Target, a DUF4312 family protein from Bacillaceae (possibly a single domain of it): MNKKITDYIYVHGKGSSKKKAVSQALAKIQSEVMRKYHDHMIIRVEPLDVEISNSEEEKYIEKFLFFFFKREKINVSVELKITVSLFLLELCRENRGGWNV

Starting binder, a 125-residue nanobody: QVQLQESGGGLVQPGGSLRLSCAASGLFAAAYTMGWFRQAPGKEREFVAMIPPSGSGTDYADSVKGRFTISRDNGKNTVYLQMDSLKPEDTAVYYCAAASLFLRPLRNPSDYDSWGQGTQVTVSS

Computed backbone of the complex, before any changes:
Amino acid sequence: MNKKITDYIYVHGKGSSKKKAVSQALAKIQSEVMRKYHDHMIIRVEPLDVEISNSEEEKYIEKFLFFFFKREKINVSVELKITVSLFLLELCRENRGGWNV
Amino acid sequence: QVQLQESGGGLVQPGGSLRLSCAASGLFAAAYTMGWFRQAPGKEREFVAMIPPSGSGTDYADSVKGRFTISRDNGKNTVYLQMDSLKPEDTAVYYCAAASLFLRPLRNPSDYDSWGQGTQVTVSS
Repeated sequence: MNKKITDYIYVHGKGSSKKKAVSQALAKIQSEVMRKYHDHMIIRVEPLDVEISNSEEEKYIEKFLFFFFKREKINVSVELKITVSLFLLELCRENRGGWNV
Repeated sequence: QVQLQESGGGLVQPGGSLRLSCAASGLFAAAYTMGWFRQAPGKEREFVAMIPPSGSGTDYADSVKGRFTISRDNGKNTVYLQMDSLKPEDTAVYYCAAASLFLRPLRNPSDYDSWGQGTQVTVSS
């Protein structure tokens, strides 16, 4: 039977800015839902809300070999807590006669 | 909610190339599967290409396979359609679309929740 649930998932992202790290993490929502609900047929994935649950920055200096140029760079890592609405079709061994025929 | 705006259409000669862009806005733009569709005059809107959020598992209509390449840059929330070896039959309005639907295949227009306004591509000598 079709089932609509709300759940929380966590996704991680990295980038040269907070915006890029968050965007990279958001792109992982579908795969993380698939991993968590691997025993279901996933019909629809609708993200509802996002919170930054962890954020780290690391600054470093990058040097270029040819001309000894220096450039300051930033590594941003984020963990996002995503509230998702899921439409699922349950795969149940005991209910094989319904749609697992 | 995703808002979509296509650009990059124009007039090109047969054998030429164009690159279409689709700017996506909204909090979760990077989380949606994106597609390109096209509609020629007097015809129904037809599937062209699809790209998941990960960038892996792309799908193409047989008529464009090997000539068109879909890609995305999630840092810019932009989806691209590189169109090479263009033919007169590629003439159409091209639409960008976004889907929260997960089940594949995602080849029907009804599979997509949000649509852009379209950009005209004309392949003519």

The site combined a helical face of the target, including Ser23, Leu26, Ala27, Gln30 and Met34, with strand residues from Met41 to Val50. The binder's CDR1 spanned the helix and the Pro47 to Val50 stretch, CDR2 touched the helix, and CDR3 paired with the strand through backbone hydrogen bonds. Numbering is sequential along each chain and follows no antibody scheme.

All structures and binding changes described here are computational predictions, not experimental observations. Each mutant was made from, and compared with, the best design so far, called the reference.

## Mutant 1: L27I

For binding to the target, L27I was predicted to be neutral. In CDR1, Leu27 had packed against target Val50, whereas isoleucine only grazed Val50 and Leu26, suggesting that this packing contributed little. The starting design remained the reference.

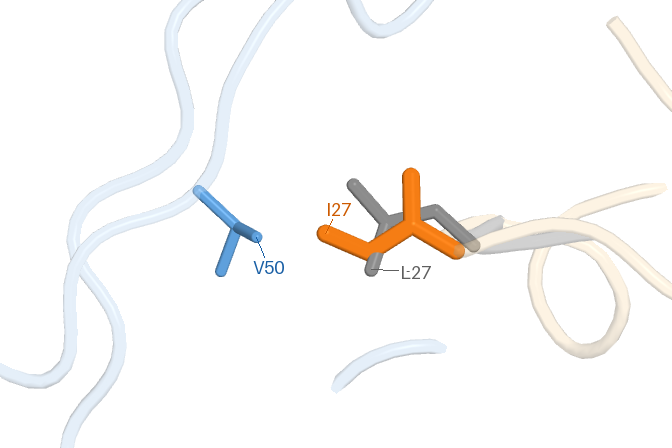
L27I beside target Val50, with the old side chain in gray, the new one in orange and the target in blue. Only one of the repeated predictions is pictured each time, with dashes for its possible hydrogen bonds; the text counts only contacts that most of the models share.

## Mutant 2: F102Y

Put simply, F102Y left the modelled binder sticking about as tightly as before. Either ring at this CDR3 position lay against target Gln30, Met34 and Ile42, and the backbone hydrogen bond with Ile43 persisted. The added hydroxyl found no evident partner, and phenylalanine stayed.

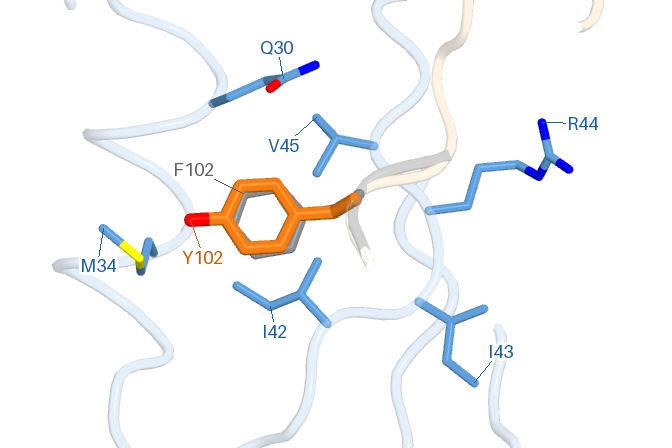
F102Y with target Gln30, Met34, Ile42 and Ile43.

## Mutant 3: T33F

Against the target, the T33F mutant was predicted to perform worse than the reference and was dropped. Thr33 in CDR1 had hydrogen-bonded to target Gln30, which a phenyl ring cannot do. The mutant could not be placed reliably, so blaming the lost bond or added bulk remained an inference.

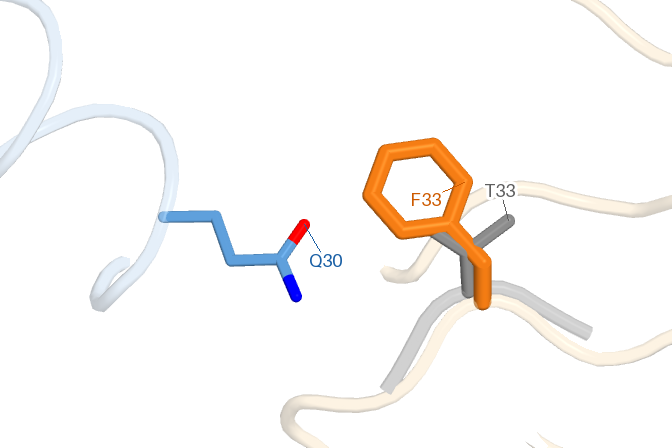
T33F beside target Gln30.

## Mutant 4: A30Q

Carrying A30Q, the binder was expected to attach less firmly. Ala30 in CDR1 had rested against Ser23 on the target helix. No dependable binding geometry emerged with glutamine, which may have been too long for this close approach. Alanine was retained.

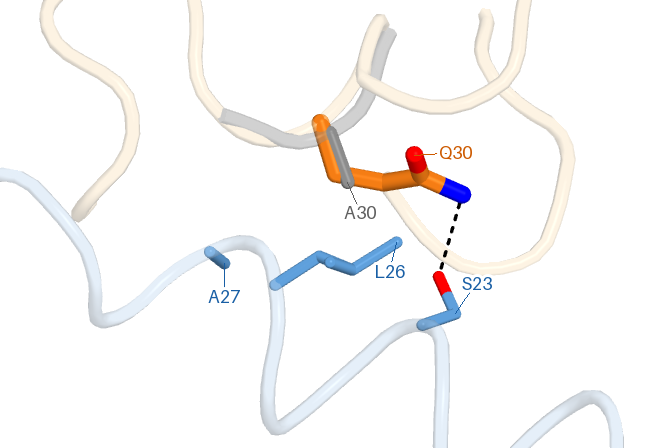
A30Q with target Ser23, Leu26 and Ala27.

## Mutant 5: F28S

What F28S did to predicted binding was weaken it sharply, and it was discarded. Phe28 in CDR1 had bridged Leu26 on the target helix and Pro47, Leu48, Asp49 and Val50 on the strand. The mutant's placement was uncertain, but small, polar serine probably could not replace that broad packing surface.

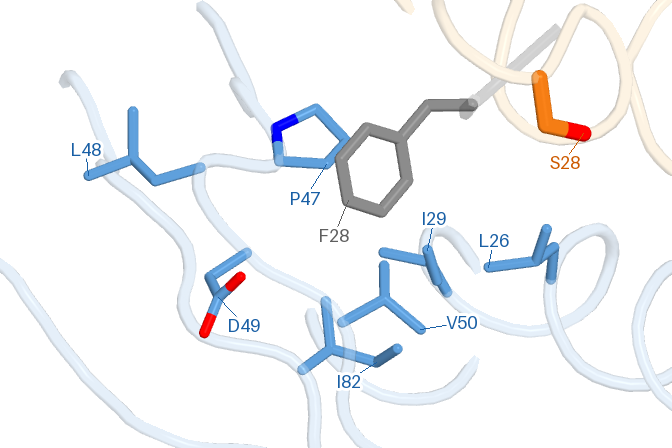
F28S with target Leu26, Pro47, Leu48, Asp49 and Val50.

## Mutant 6: A99Q

For A99Q, the predicted outcome was essentially no change in affinity. Ala99 in CDR3 had made no stable contact, and glutamine just brushed target Gln30. Binder Phe28 gained packing on target Ile29, and binder Ser100 traded its hydrogen bond to Arg44 for one to the Val45 backbone. Binder Phe102 lost its backbone bond with Ile43. These shifts may have cancelled out, and the reference stood.

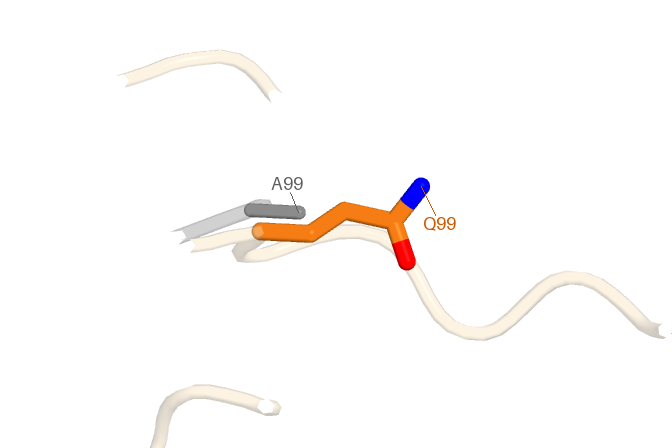
A99Q, with no target residue near enough to draw.

## Mutant 7: L103W

L103W was computed to be neutral for binding and was not adopted. Like leucine, tryptophan at this CDR3 position packed against target Met41, Ile42 and Ile43, although the neighbouring binder Phe102 lost its backbone bond with Ile43. Extra hydrophobic bulk seemed tolerated without adding anything.

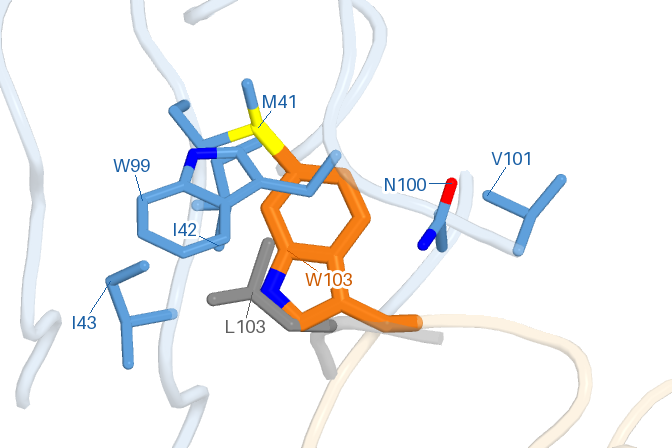
L103W with target Met41, Ile42 and Ile43.

## Mutant 8: A31V

In short, A31V made the binder stick far less tightly in the prediction. Ala31 in CDR1 had hydrogen-bonded through its backbone to target Gln30, and the mutant gave no trustworthy arrangement. Since valine has the same backbone groups, crowding by its branched side chain was a plausible cause. Alanine stayed.

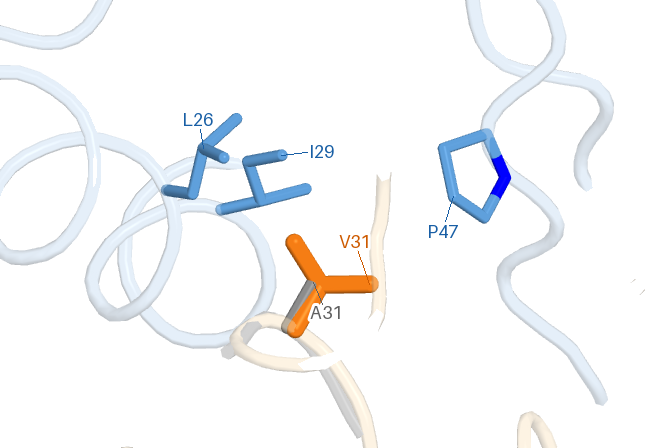
A31V with target Leu26, Ile29 and Pro47.

## Mutant 9: D113E

The D113E mutant performed on par with the reference in predicted binding. Asp113 in CDR3 had formed a salt bridge with target Arg44. The longer glutamate preserved it and added packing against that arginine, so charge appeared to matter more than reach. Aspartate was kept.

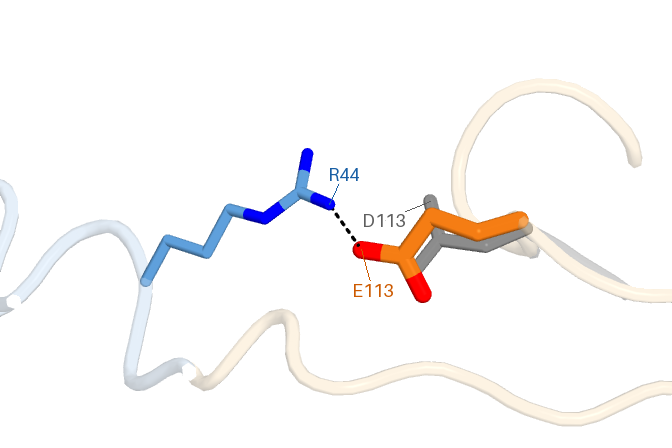
D113E beside target Arg44.

## Mutant 10: P53L

With P53L, the binder was expected to attach much less firmly, and the substitution was rejected. Pro53 in CDR2 had sat against Ala27 and Gln30 of the target helix. Leucine may have crowded the helix or relaxed a loop shape held by proline, but the mutant's geometry was too uncertain to tell.

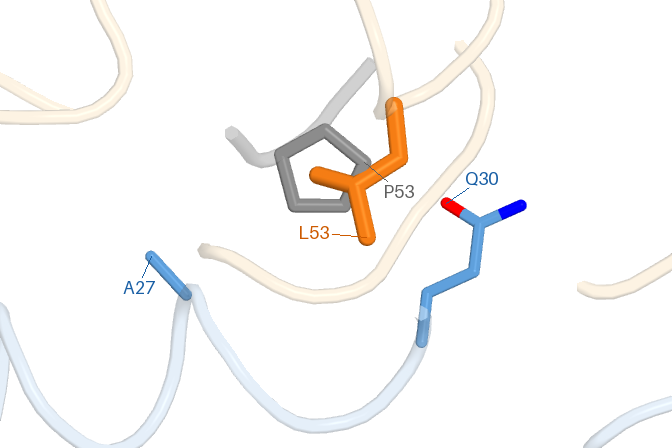
P53L with target Ala27 and Gln30.

## Mutant 11: L27R

The predicted effect of L27R on binding was to strengthen it. In place of leucine's packing on target Val50, arginine formed a salt bridge with Asp49 and a hydrogen bond to the Leu48 backbone. Its long, positive side chain apparently exploited polar groups that neither leucine nor isoleucine could use. This mutant became the reference.

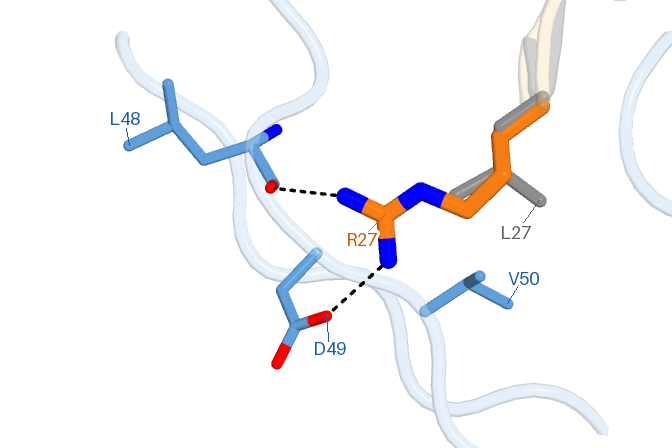
L27R with target Leu48, Asp49 and Val50.

## Mutant 12: F28Y

For F28Y, the prediction was a large loss of affinity. Tyrosine still packed along target Pro47 to Val50 and hydrogen-bonded to the Leu48 backbone. However, packing on target Leu26 disappeared, and binder Arg27 lost its own bond to Leu48. Accommodating the hydroxyl may have drawn the ring off the helix while competing with arginine. Phe28 was retained.

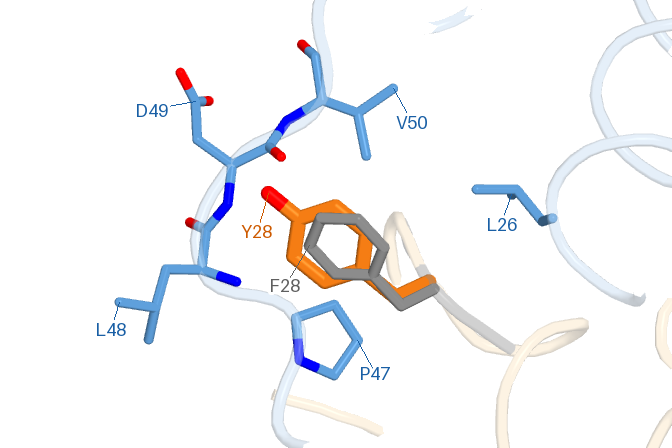
F28Y with target Leu26 and Pro47 through Val50.

## Mutant 13: R27E

For modelled binding, R27E was detrimental. Glutamate packed on target Val50, but gave up arginine's salt bridge and hydrogen bond and put a negative charge near target Asp49. This supported the inference that charge complementarity mattered here, and Arg27 stayed.

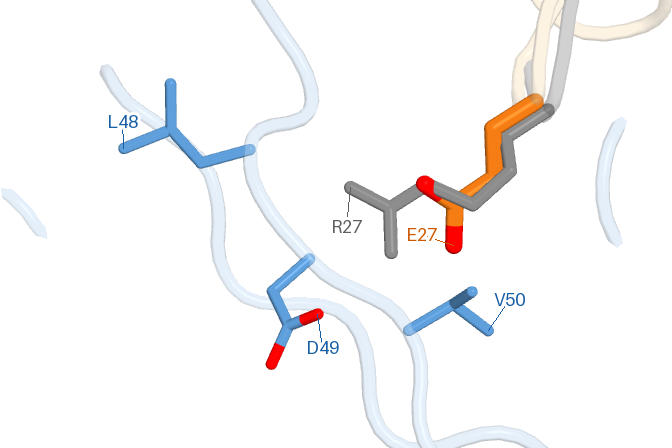
R27E with target Leu48, Asp49 and Val50.

## Mutant 14: L101D

Put plainly, L101D was predicted to loosen the binder's hold, and it was set aside. Leu101 in CDR3 had packed against target Ile43 and Arg44. Aspartate only skimmed Ile43, and binder Ser100 lost its hydrogen bond to Arg44. The new acid formed no salt bridge with that arginine, so apparently nothing repaid the lost contacts.

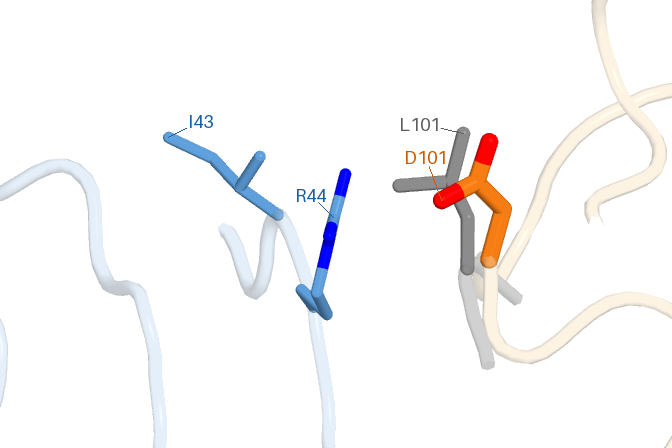
L101D with target Ile43 and Arg44.

## Mutant 15: A31L

Against the target, the A31L mutant was computed to perform far worse than the reference. Binder Ala31 had been in light contact with target Leu26, Ile29 and Pro47, and leucine yielded no reliable placement. Together with the valine result, this suggested a hydrophobic space with room for little more than a methyl group. Alanine was kept.

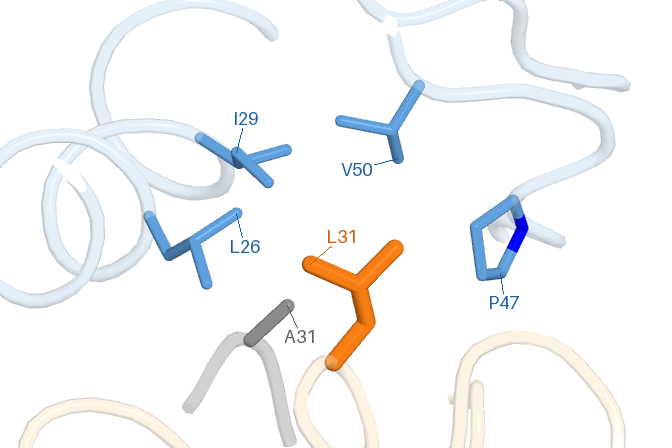
A31L with target Leu26, Ile29, Pro47 and Val50.

## Mutant 16: S100A

Carrying S100A, the binder was predicted to attach more firmly. This CDR3 residue lost its hydrogen bond to target Arg44 but kept its backbone pairing with Val45. Elsewhere, binder Thr33 regained the bond to target Gln30 seen at the start, while binder Leu103 lost packing on Ile42. The hydroxyl seemed dispensable, though the contacts did not clearly explain the gain. L27R+S100A became the reference.

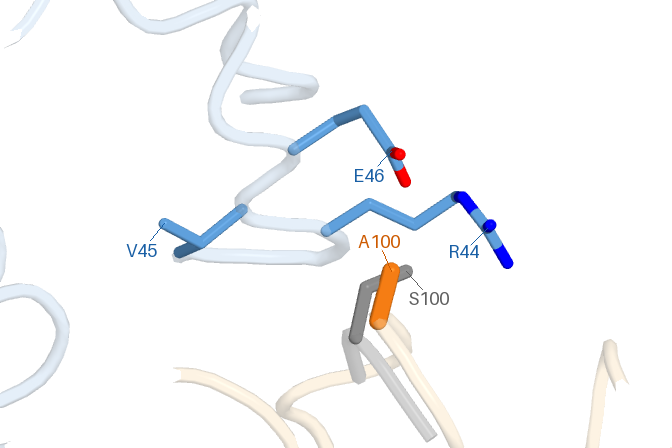
S100A with target Arg44, Val45 and Glu46.

## Mutant 17: S56G

What S56G did to computed binding was leave it roughly as it was. Neither serine nor glycine at this CDR2 position made lasting contact with the target, consistent with a location outside the interface. The substitution was not carried forward.

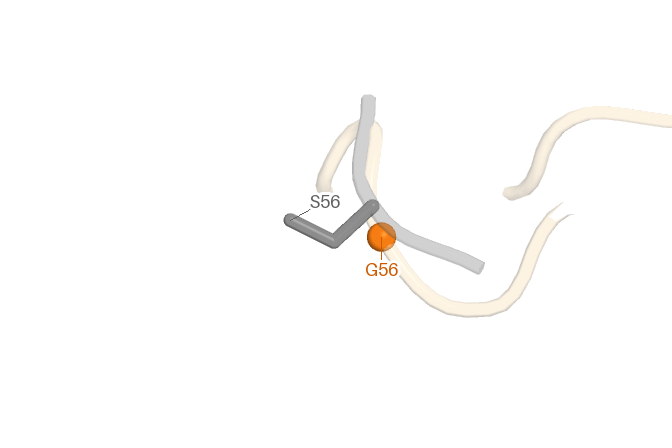
S56G, with no target residue within drawing range.

## Mutant 18: L103N

The predicted outcome for L103N was a loss of affinity. Binder Leu103 had packed against target Met41 and Ile43, whereas asparagine made only glancing contact with Ile42. Given that tryptophan had been tolerated, this nonpolar patch appeared to need a hydrophobic partner more than an exact shape. Leucine stayed.

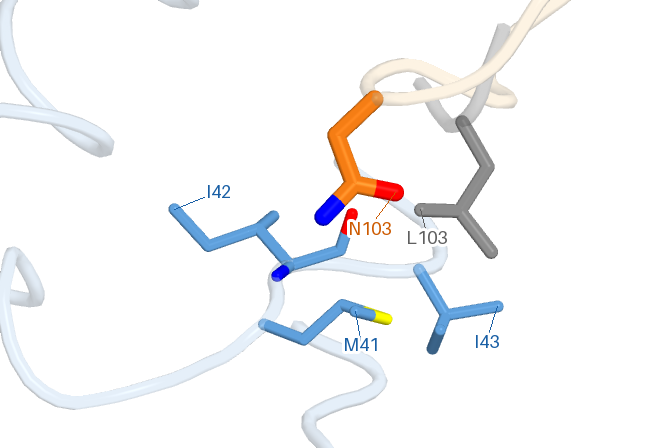
L103N with target Met41, Ile42 and Ile43.

## Mutant 19: L101T

For binding to the target, L101T was predicted to be beneficial. Leucine's packing on target Ile43 gave way to a hydrogen bond from threonine to Arg44. Unlike aspartate, threonine replaced the lost packing with a polar contact, which may explain the difference. S100A might have freed Arg44 for this bond, but L101T was never tried without it. The substitution was kept.

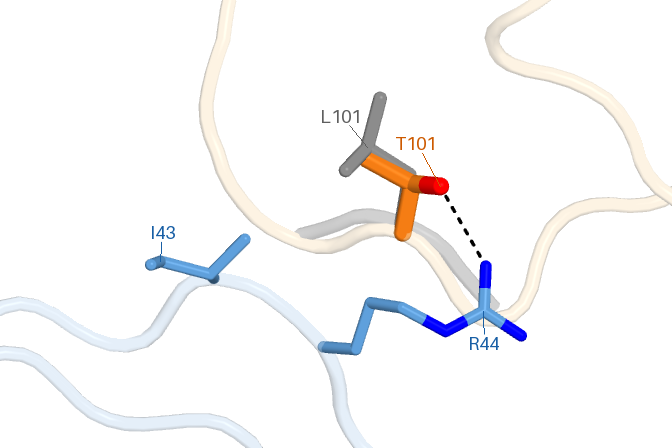
L101T with target Ile43 and Arg44.

## The resulting design

The best design was L27R+S100A+L101T: QVQLQESGGGLVQPGGSLRLSCAASGRFAAAYTMGWFRQAPGKEREFVAMIPPSGSGTDYADSVKGRFTISRDNGKNTVYLQMDSLKPEDTAVYYCAAAATFLRPLRNPSDYDSWGQGTQVTVSS

It was predicted to bind far better than the starting nanobody, and its interface was modelled with confidence.

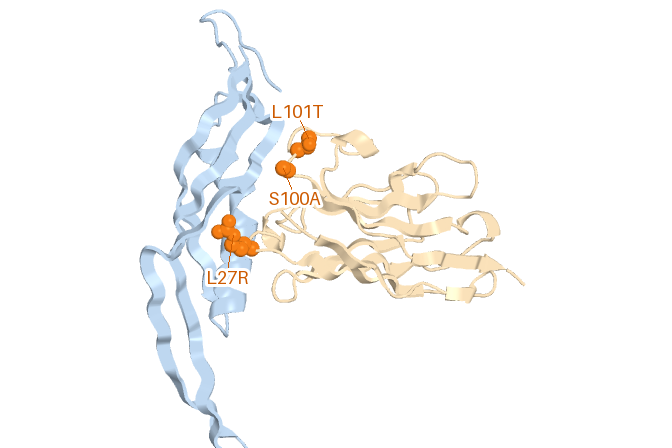
The whole final complex, with the target in pale blue, the binder in pale orange and side chains that differ from the start as orange spheres.

## What this target wants

In CDR1, the predictions favored phenylalanine at binder position 28, bridging target Leu26 and the Pro47 to Val50 stretch, and arginine at 27, engaging Asp49 and the Leu48 backbone. Against the helix they favored compact binder residues: Ala30, Ala31, Pro53 and Thr33, the last hydrogen-bonded to target Gln30.

In CDR3, the favored arrangement paired the binder backbone with target Ile43 and Val45. It had alanine at position 100, an aromatic ring at 102 and a sizeable hydrophobic side chain at 103. Target Arg44 was best met by threonine at 101 together with an acid at 113, where aspartate and glutamate had fared alike.

The predictions argued most strongly against enlarging binder Ala31, replacing Pro53 with leucine, or changing Phe28, even to tyrosine. They also disfavored glutamine at 30, phenylalanine at 33, asparagine at 103 and the acids tried at 27 and 101. Overall, they favored preserving the close fit against the helix while tuning polar contacts along the strand.